A binder for this site on RimI, the ribosomal protein S18 acetylase from Nocardioides, faces a chemically mixed surface. Aromatic and aliphatic groups lie among charged side chains and exposed backbone, so it must bury nonpolar surface without leaving polar groups short of partners.

The target sequence is: MEPPAVRPAVRHARAADLARIQAIEDAGVPLFEEQFGDLTGDVLASPGDDGRDRVGEPGYLLVSGPVGEPVGFAHVVYVDGLAHLAQLSVLPTEARRGVGSALVREALAEAWHAGFDRMTLTTYRDVPFNGPFYARLGFEEAGETEPFLRRQRDHERSLGLDRHGPRVVMVARLGRPRRP

The starting binder, a 70-residue miniprotein, is: EDWLFLVFQFFKQLERVGLSDEEKKELVRRILRRYRRSGDNEKAIRLLRHFLENPDGFEDFERFYEEWAQ

The predicted pose of the binder on its target:
Amino acid sequence: MEPPAVRPAVRHARAADLARIQAIEDAGVPLFEEQFGDLTGDVLASPGDDGRDRVGEPGYLLVSGPVGEPVGFAHVVYVDGLAHLAQLSVLPTEARRGVGSALVREALAEAWHAGFDRMTLTTYRDVPFNGPFYARLGFEEAGETEPFLRRQRDHERSLGLDRHGPRVVMVARLGRPRRP
Amino acid sequence: EDWLFLVFQFFKQLERVGLSDEEKKELVRRILRRYRRSGDNEKAIRLLRHFLENPDGFEDFERFYEEWAQ
Repeated sequence: MEPPAVRPAVRHARAADLARIQAIEDAGVPLFEEQFGDLTGDVLASPGDDGRDRVGEPGYLLVSGPVGEPVGFAHVVYVDGLAHLAQLSVLPTEARRGVGSALVREALAEAWHAGFDRMTLTTYRDVPFNGPFYARLGFEEAGETEPFLRRQRDHERSLGLDRHGPRVVMVARLGRPRRP
Repeated sequence: EDWLFLVFQFFKQLERVGLSDEEKKELVRRILRRYRRSGDNEKAIRLLRHFLENPDGFEDFERFYEEWAQ
């Protein structure tokens, strides 16, 4: 196994990054259109959240890319005792450079250092850049065992997200970082 | 308890991002309104109000958190 020639740097978002966050999320819509077909009028094609709104929630916002020109982000929220990965987005033009994996690995590390024992998310089980992607990073399918997770899944059902296929909760257990 | 942790983590995020004082105050006002609706977490509400009065003054933030967590 060979490591990538260059690993993407991950950092906390600065104010200059916030105006770019929504566009990174919105750039992912064509990837879902490749999976599901025309998404006109679908909630998946709705505008993403503004970066200023994301940093208005307890948690953290990680980015990759130059200050003011991020190419990907991971937003983790702290809710009901959980560290929940609310969104992971990478510009499609930066796909296959390991940016998404780097963002998730750093998100997991930060949650562990903040004292959490696990990270949760919801995603499409079978879409290659969703469930299978997270499984390679240590997430496993889980039940809707916490009230927040049940509320999140109920909300997603009400938005019609499940019409495209099964959605699942996934959980990664956080542990001591690997020794060198 | 949980509200105190969330408030201190929120303050850490605001400092990391480097928002202007006006932007920080606006975000603090939003979360203060949410916590007022949530119940009687008087310590969290008082801490959020303290921040609105002195957003620059959290250089001793970690020590202050430890004192409030007791």

All structures and binding effects here are computed estimates that only experiments could confirm. The binder meets the target with its first two helices. Each mutant is made from, and compared with, the best design so far, called the baseline, and every replacement refers to a binder position.

How would you characterise the effect of D2F on binding to the target? Favourable: binding is predicted to improve. The aspartate, near the start of the first helix, has no lasting contact with the target, whereas the phenylalanine rests against target Y78, V79, D80, G81 and F116. A large ring seems well suited to covering this partly aromatic patch, which a short, charged side chain leaves unused. D2F enters the baseline.

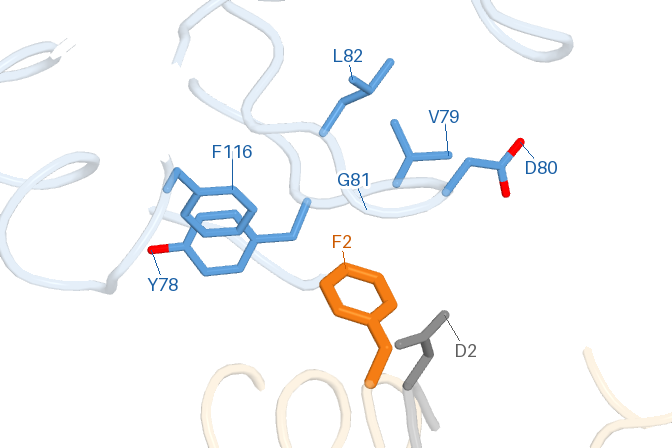
D2F beside target Y78, V79, D80, G81 and F116, with the old side chain gray, the new one orange and target residues blue, as in all the close-ups. In every panel, a dashed line is a polar contact in that particular model; a bond that most other predictions lack is treated as absent in the text.

Does V17A reduce the binder's affinity for the target? Yes, predicted affinity decreases. The valine, late in the first helix, nestles against target R14, A15 and V55 and makes a backbone-to-backbone hydrogen bond with A15. Alanine keeps that bond but loses the packing, which suggests that valine's two methyl groups fill useful space. V17 stays.

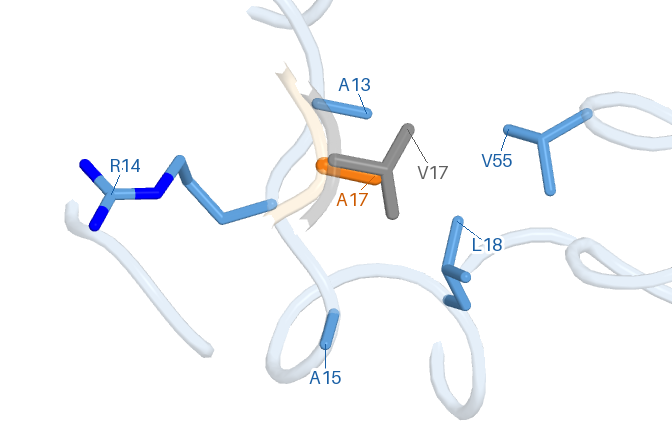
V17A with target R14, A15, L18 and V55.

What's the binding verdict on F11V? Indifferent: no real change is predicted. Although position 11 lies in the first helix, neither phenylalanine nor valine makes a stable contact with the target there. Shrinking it costs the interface nothing evident, and the baseline keeps F11.

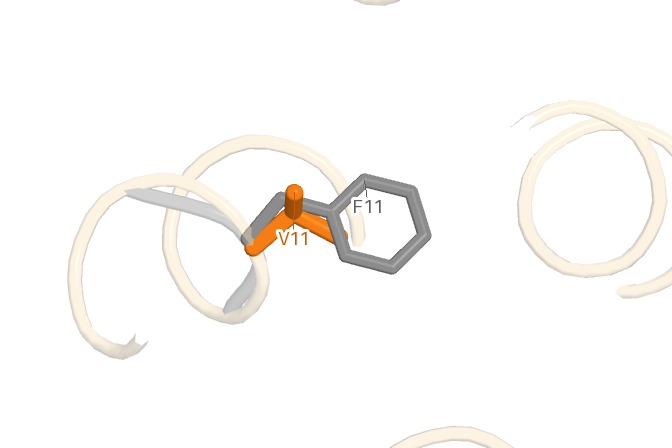
F11V, with no target residue near enough to be drawn.

Which better describes R16L/L19K, a stronger binder than the baseline or a weaker one? A much weaker one, by prediction, with no reliable bound arrangement. Binder R16, in the first helix, hydrogen-bonds to and leans on target H12 and forms a salt bridge with target E110. Binder L19, in the following loop, grazes target A15, L18 and V55. Leucine cannot supply arginine's polar bonds, and lysine brings charge near nonpolar groups. Either could be responsible, and neither is kept.

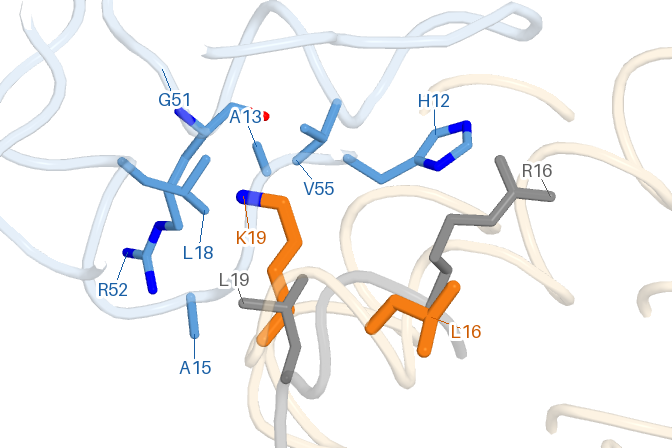
R16L/L19K laid onto the baseline pose, with target H12, A15, L18 and V55 among the residues drawn.

Is binding lower or higher after F10A? Far lower in the prediction, and the mutant cannot be placed on the target with confidence. From the middle of the first helix, F10 lies against target G56 and P58. Glycine leaves backbone exposed and proline offers a nonpolar ring, both good partners for a flat aromatic face. Alanine is presumably too small to cover them, so F10 remains.

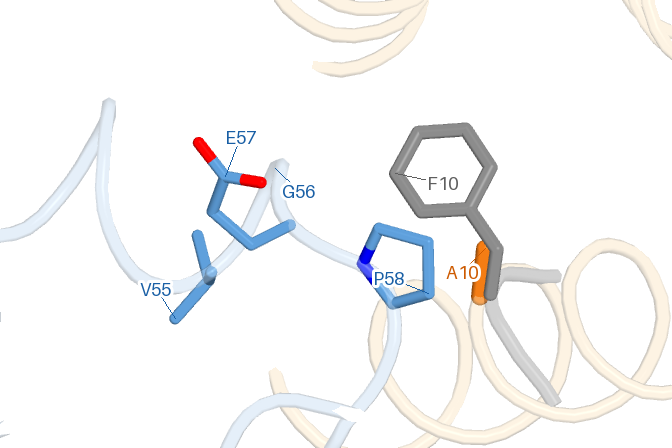
F10A with target V55, G56, E57 and P58.

Does L14Q strengthen binding? No, predicted binding gets much weaker, and no dependable complex emerges. This first-helix leucine only brushes target V55, so its target contacts do not explain so large a loss. It may help hold the binder's helices together, a job that polar glutamine would do poorly. The baseline retains L14.

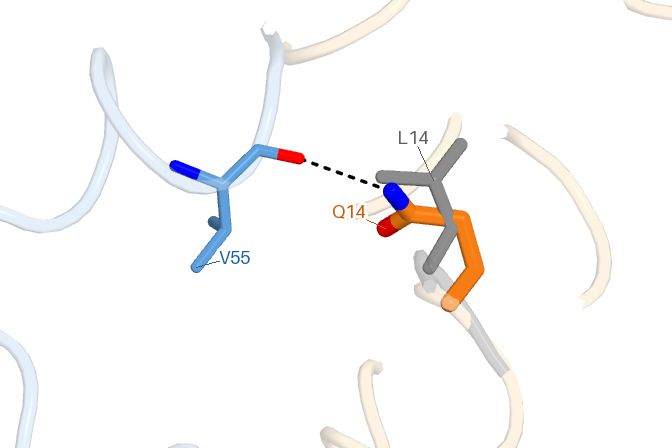
L14Q next to target V55.

How would you characterise the effect of F5D? Strongly unfavourable: modelled binding suffers badly, and the binder's placement becomes uncertain. F5, in the first helix, packs against target Y78 and F116, the same rings that binder F2 touches. Aspartate removes that aromatic surface and substitutes a charge that is costly to bury, which probably accounts for the result. F5 stays.

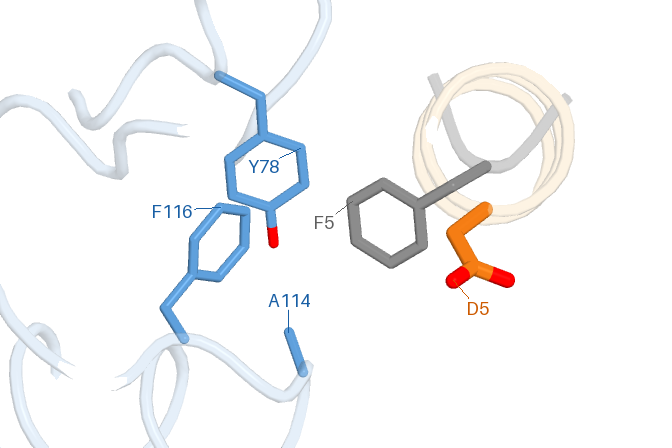
F5D with target Y78, A114 and F116.

Does L27E reduce affinity? No, computed affinity seems steady. In the second helix, leucine sits on target V55 and G56. Glutamate instead lies against target R52 and forms a salt bridge with it, while binder E23 gains packing and a hydrogen bond from its own backbone to the same arginine. The new polar contacts appear to offset the lost nonpolar ones. With no net gain, L27 is retained.

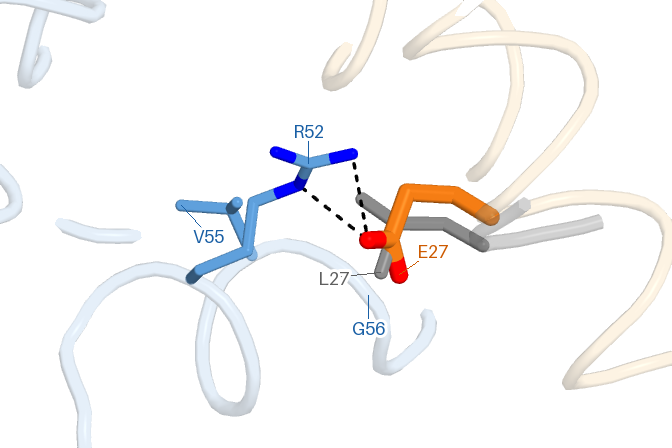
L27E with target R52, V55 and G56.

What's the binding verdict on R30S? Indifferent: the prediction hardly moves. The arginine, in the second helix, forms a salt bridge with target D53, and serine has no persistent contact in its place. The bridge may be worth little because water solvates both charges well when they are apart. The baseline keeps R30.

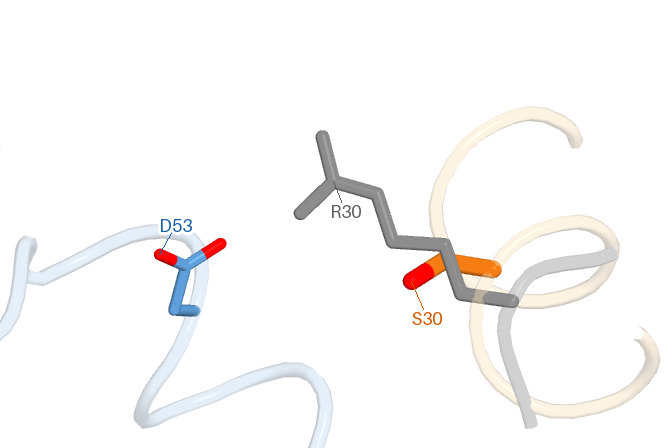
R30S with target D53.

Is L6F/V17L a stronger binder than the baseline or a weaker one? It is predicted to be far weaker, without a trustworthy pose. In the first helix, L6 touches target P58, while V17 fits against target R14, A15 and V55 and hydrogen-bonds to A15 through its backbone. Both replacements add bulk where the proteins already meet, so crowding is plausible, but the pair does not reveal which position objects. Both are dropped.

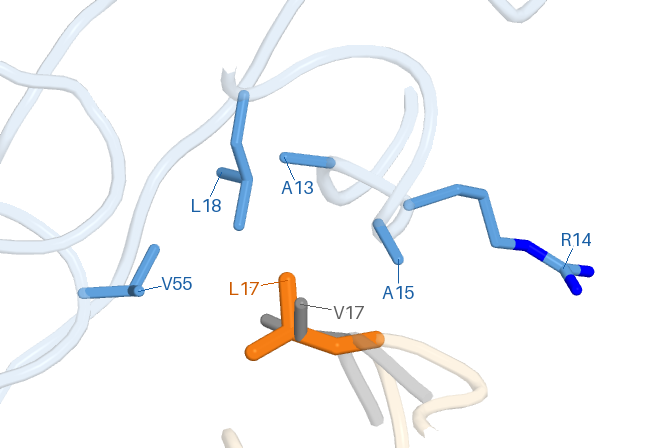
The V17L replacement with target R14, A15, L18 and V55.

Is binding lower or higher after F5K/R16D? Much lower, as computed, with no well-defined complex. Lysine puts a charge where binder F5 meets target Y78 and F116. Aspartate reverses the charge of binder R16, which pairs with target E110 and bonds to target H12. The earlier F5D result makes the loss of the ring a likely contributor, though repulsion from E110 could also matter. Neither replacement is adopted.

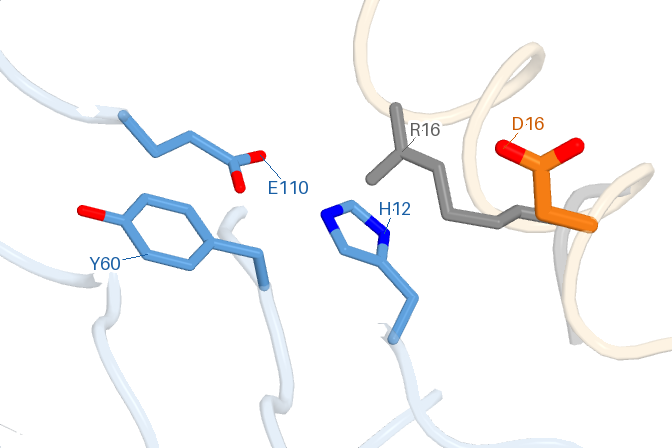
The R16D replacement with target H12, Y60 and E110.

Does V17D strengthen binding? No, binding is expected to weaken greatly, and the binder has no convincing position on the target. Nearby target R14 might look like a partner for aspartate, but the valine also packs against target A15 and V55, beside a backbone hydrogen bond to A15. Burying a carboxylate there probably costs more than any attraction repays. Alanine's milder loss fits this reading, since it removes packing without adding charge. V17 stays.

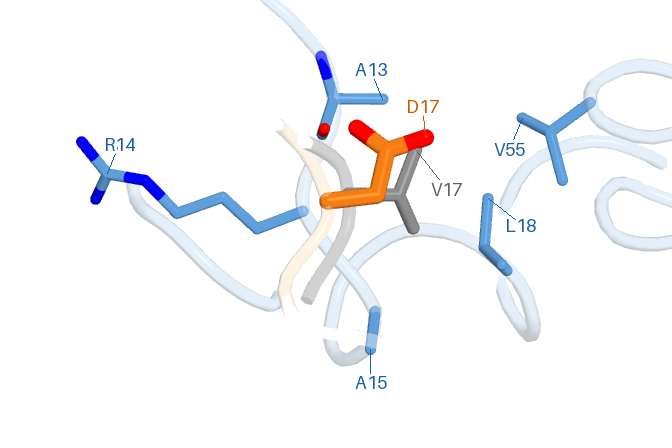
V17D laid onto the baseline pose, with target R14, A15, L18 and V55.

How would you characterise the effect of D40A? Favourable: predicted binding improves. Position 40 is in a binder loop, and neither side chain holds a contact with the target, so contacts cannot explain the gain. An effect on the loop's shape or the binder's overall charge is possible. D40A joins D2F in the baseline.

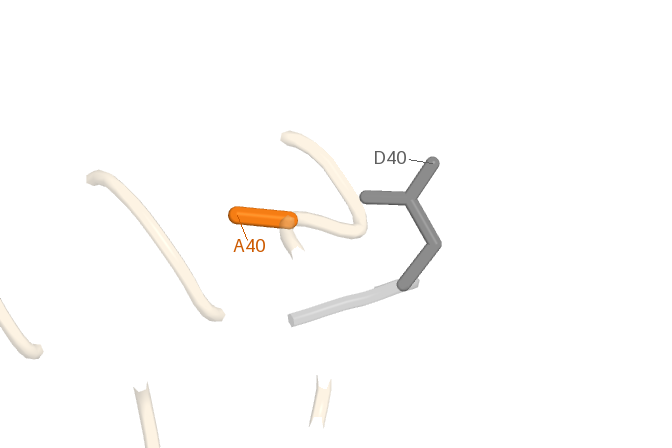
D40A, with no target residue within drawing range.

Does F10A/L14Q reduce affinity? Yes, predicted affinity falls sharply, and no reliable pose is found. In this baseline, binder F10 covers target G56, E57 and P58, and binder L14 still just reaches target V55. Each replacement alone caused a large predicted loss earlier, and combining them in the presence of D40A brings no rescue. Both original residues stay.

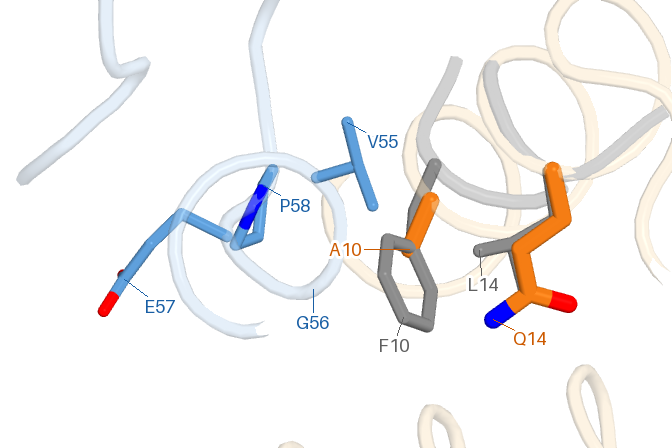
F10A/L14Q with target V55, G56, E57 and P58.

What's the binding verdict on V17A now that the baseline carries D40A? Unfavourable: weaker binding is predicted. Again the backbone bond to target A15 survives while the packing on target R14, A15 and V55 disappears. Binder L19 gains contact with A15, apparently too little to compensate, and binder F2 loses touch with target V79. The valine is kept.

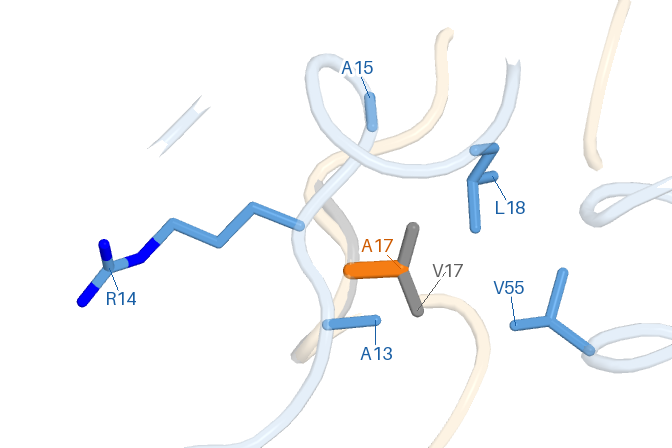
V17A in the D40A background, with target R14, A15, L18 and V55.

Is Q9A/L32K a stronger binder than the baseline or a weaker one? A far weaker one, according to the prediction. Position 9, in the first helix, touches target Y78 as either glutamine or alanine, and position 32, in the second, has no steady target contact before or after. The changes appear elsewhere: binder F10 loses target E57, binder Q13 loses its hydrogen bond to the backbone of target Y60, and binder I31 leaves target P58. Binder R30 also comes near the like charge of target R52. This suggests a shift in how the helices sit, which cannot be assigned to either replacement alone. Neither is carried forward.

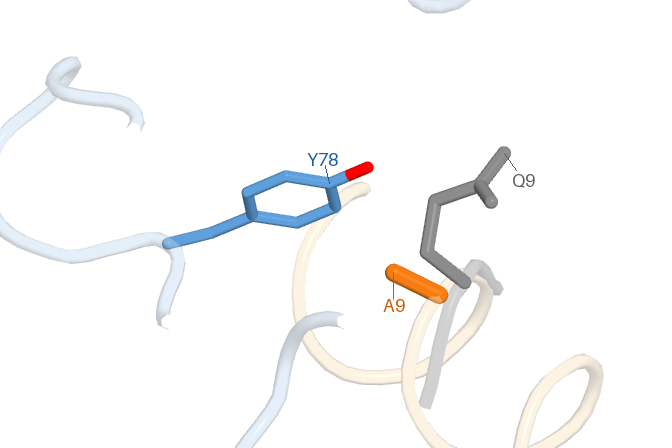
The Q9A replacement with target Y78.

Is binding lower or higher after Q13L/R16L? Far lower in the model, which yields no credible bound arrangement. In this baseline, Q13 in the first helix packs on target V55 and hydrogen-bonds to the backbone of target V55, E57, Y60 and L61, while binder R16 only rests against target H12. Leucine's side chain can make none of glutamine's bonds, a likely source of harm. However, R16L also appeared in another much weaker prediction, so its share remains open. Both are discarded.

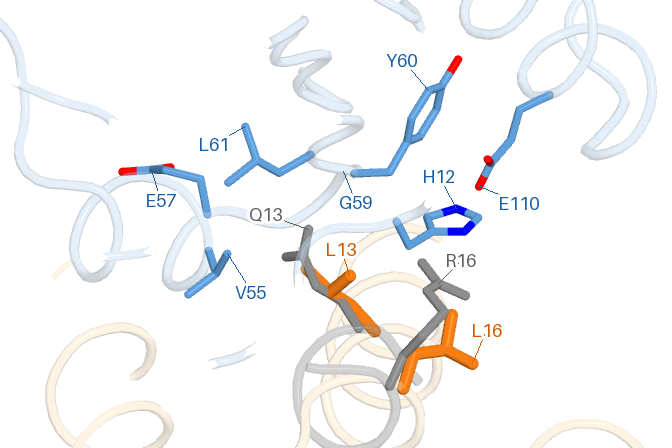
Q13L/R16L laid onto the baseline pose, with target H12, V55, E57, Y60 and L61 among the residues drawn.

Does L6A/I31L strengthen binding? Yes, it is predicted to. Position 6 in the first helix and position 31 in the second both touch target P58, before and after. Binder F10 gives up its contact with target E57, and binder Q13 its bond to the backbone of target Y60, so added contacts do not explain the gain. A smaller residue and a differently branched one may settle more comfortably around the proline, though neither can be credited separately. Both enter the baseline.

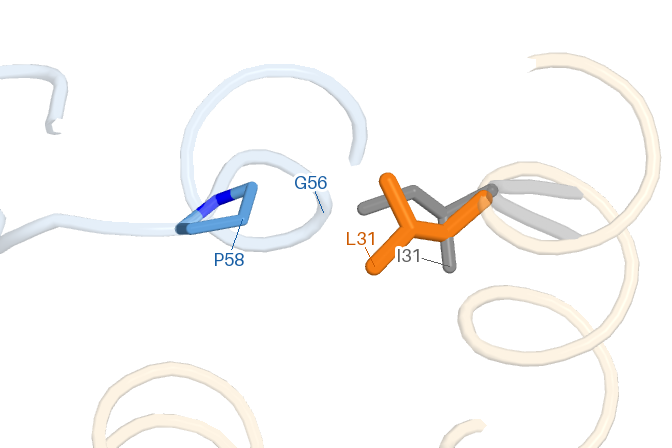
The I31L replacement with target G56 and P58.

The best design overall is thus D2F/L6A/I31L/D40A, which has a confidently modelled interface and is predicted to bind far better than the starting binder.

Its sequence is: EFWLFAVFQFFKQLERVGLSDEEKKELVRRLLRRYRRSGANEKAIRLLRHFLENPDGFEDFERFYEEWAQ

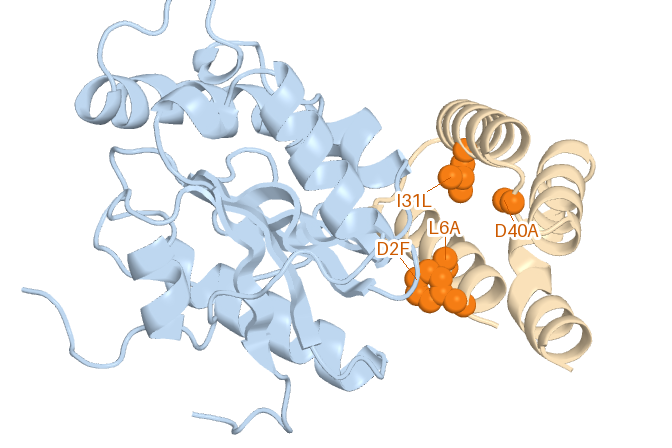
The final complex, with the target pale blue, the binder pale orange and the side chains that differ from the start as orange spheres.

For this target, the predictions favour a binder whose first helix carries the main contacts: aromatic rings at positions 2 and 5 against target Y78 and F116, another at 10 over target G56 and P58, and a compact nonpolar valine at 17 against target R14, A15 and V55. Leucine at 14 is preferred to glutamine despite its slight contact. Glutamine at 13, which bonds to target backbone, and arginine at 16, beside target H12, look worth keeping, as do Q9, L19 and L32, although all were changed only in pairs. Around target P58, the favoured combination is alanine at 6 with leucine at 31, and alanine is preferred to aspartate at loop position 40.

Positions 11, 27 and 30 tolerate the replacements tried, and making or breaking a salt bridge from the second helix brings no net predicted change. The predictions argue against negative charge at 5 or 17, trimming 10 or 17 to alanine, and enlarging 6 and 17 together.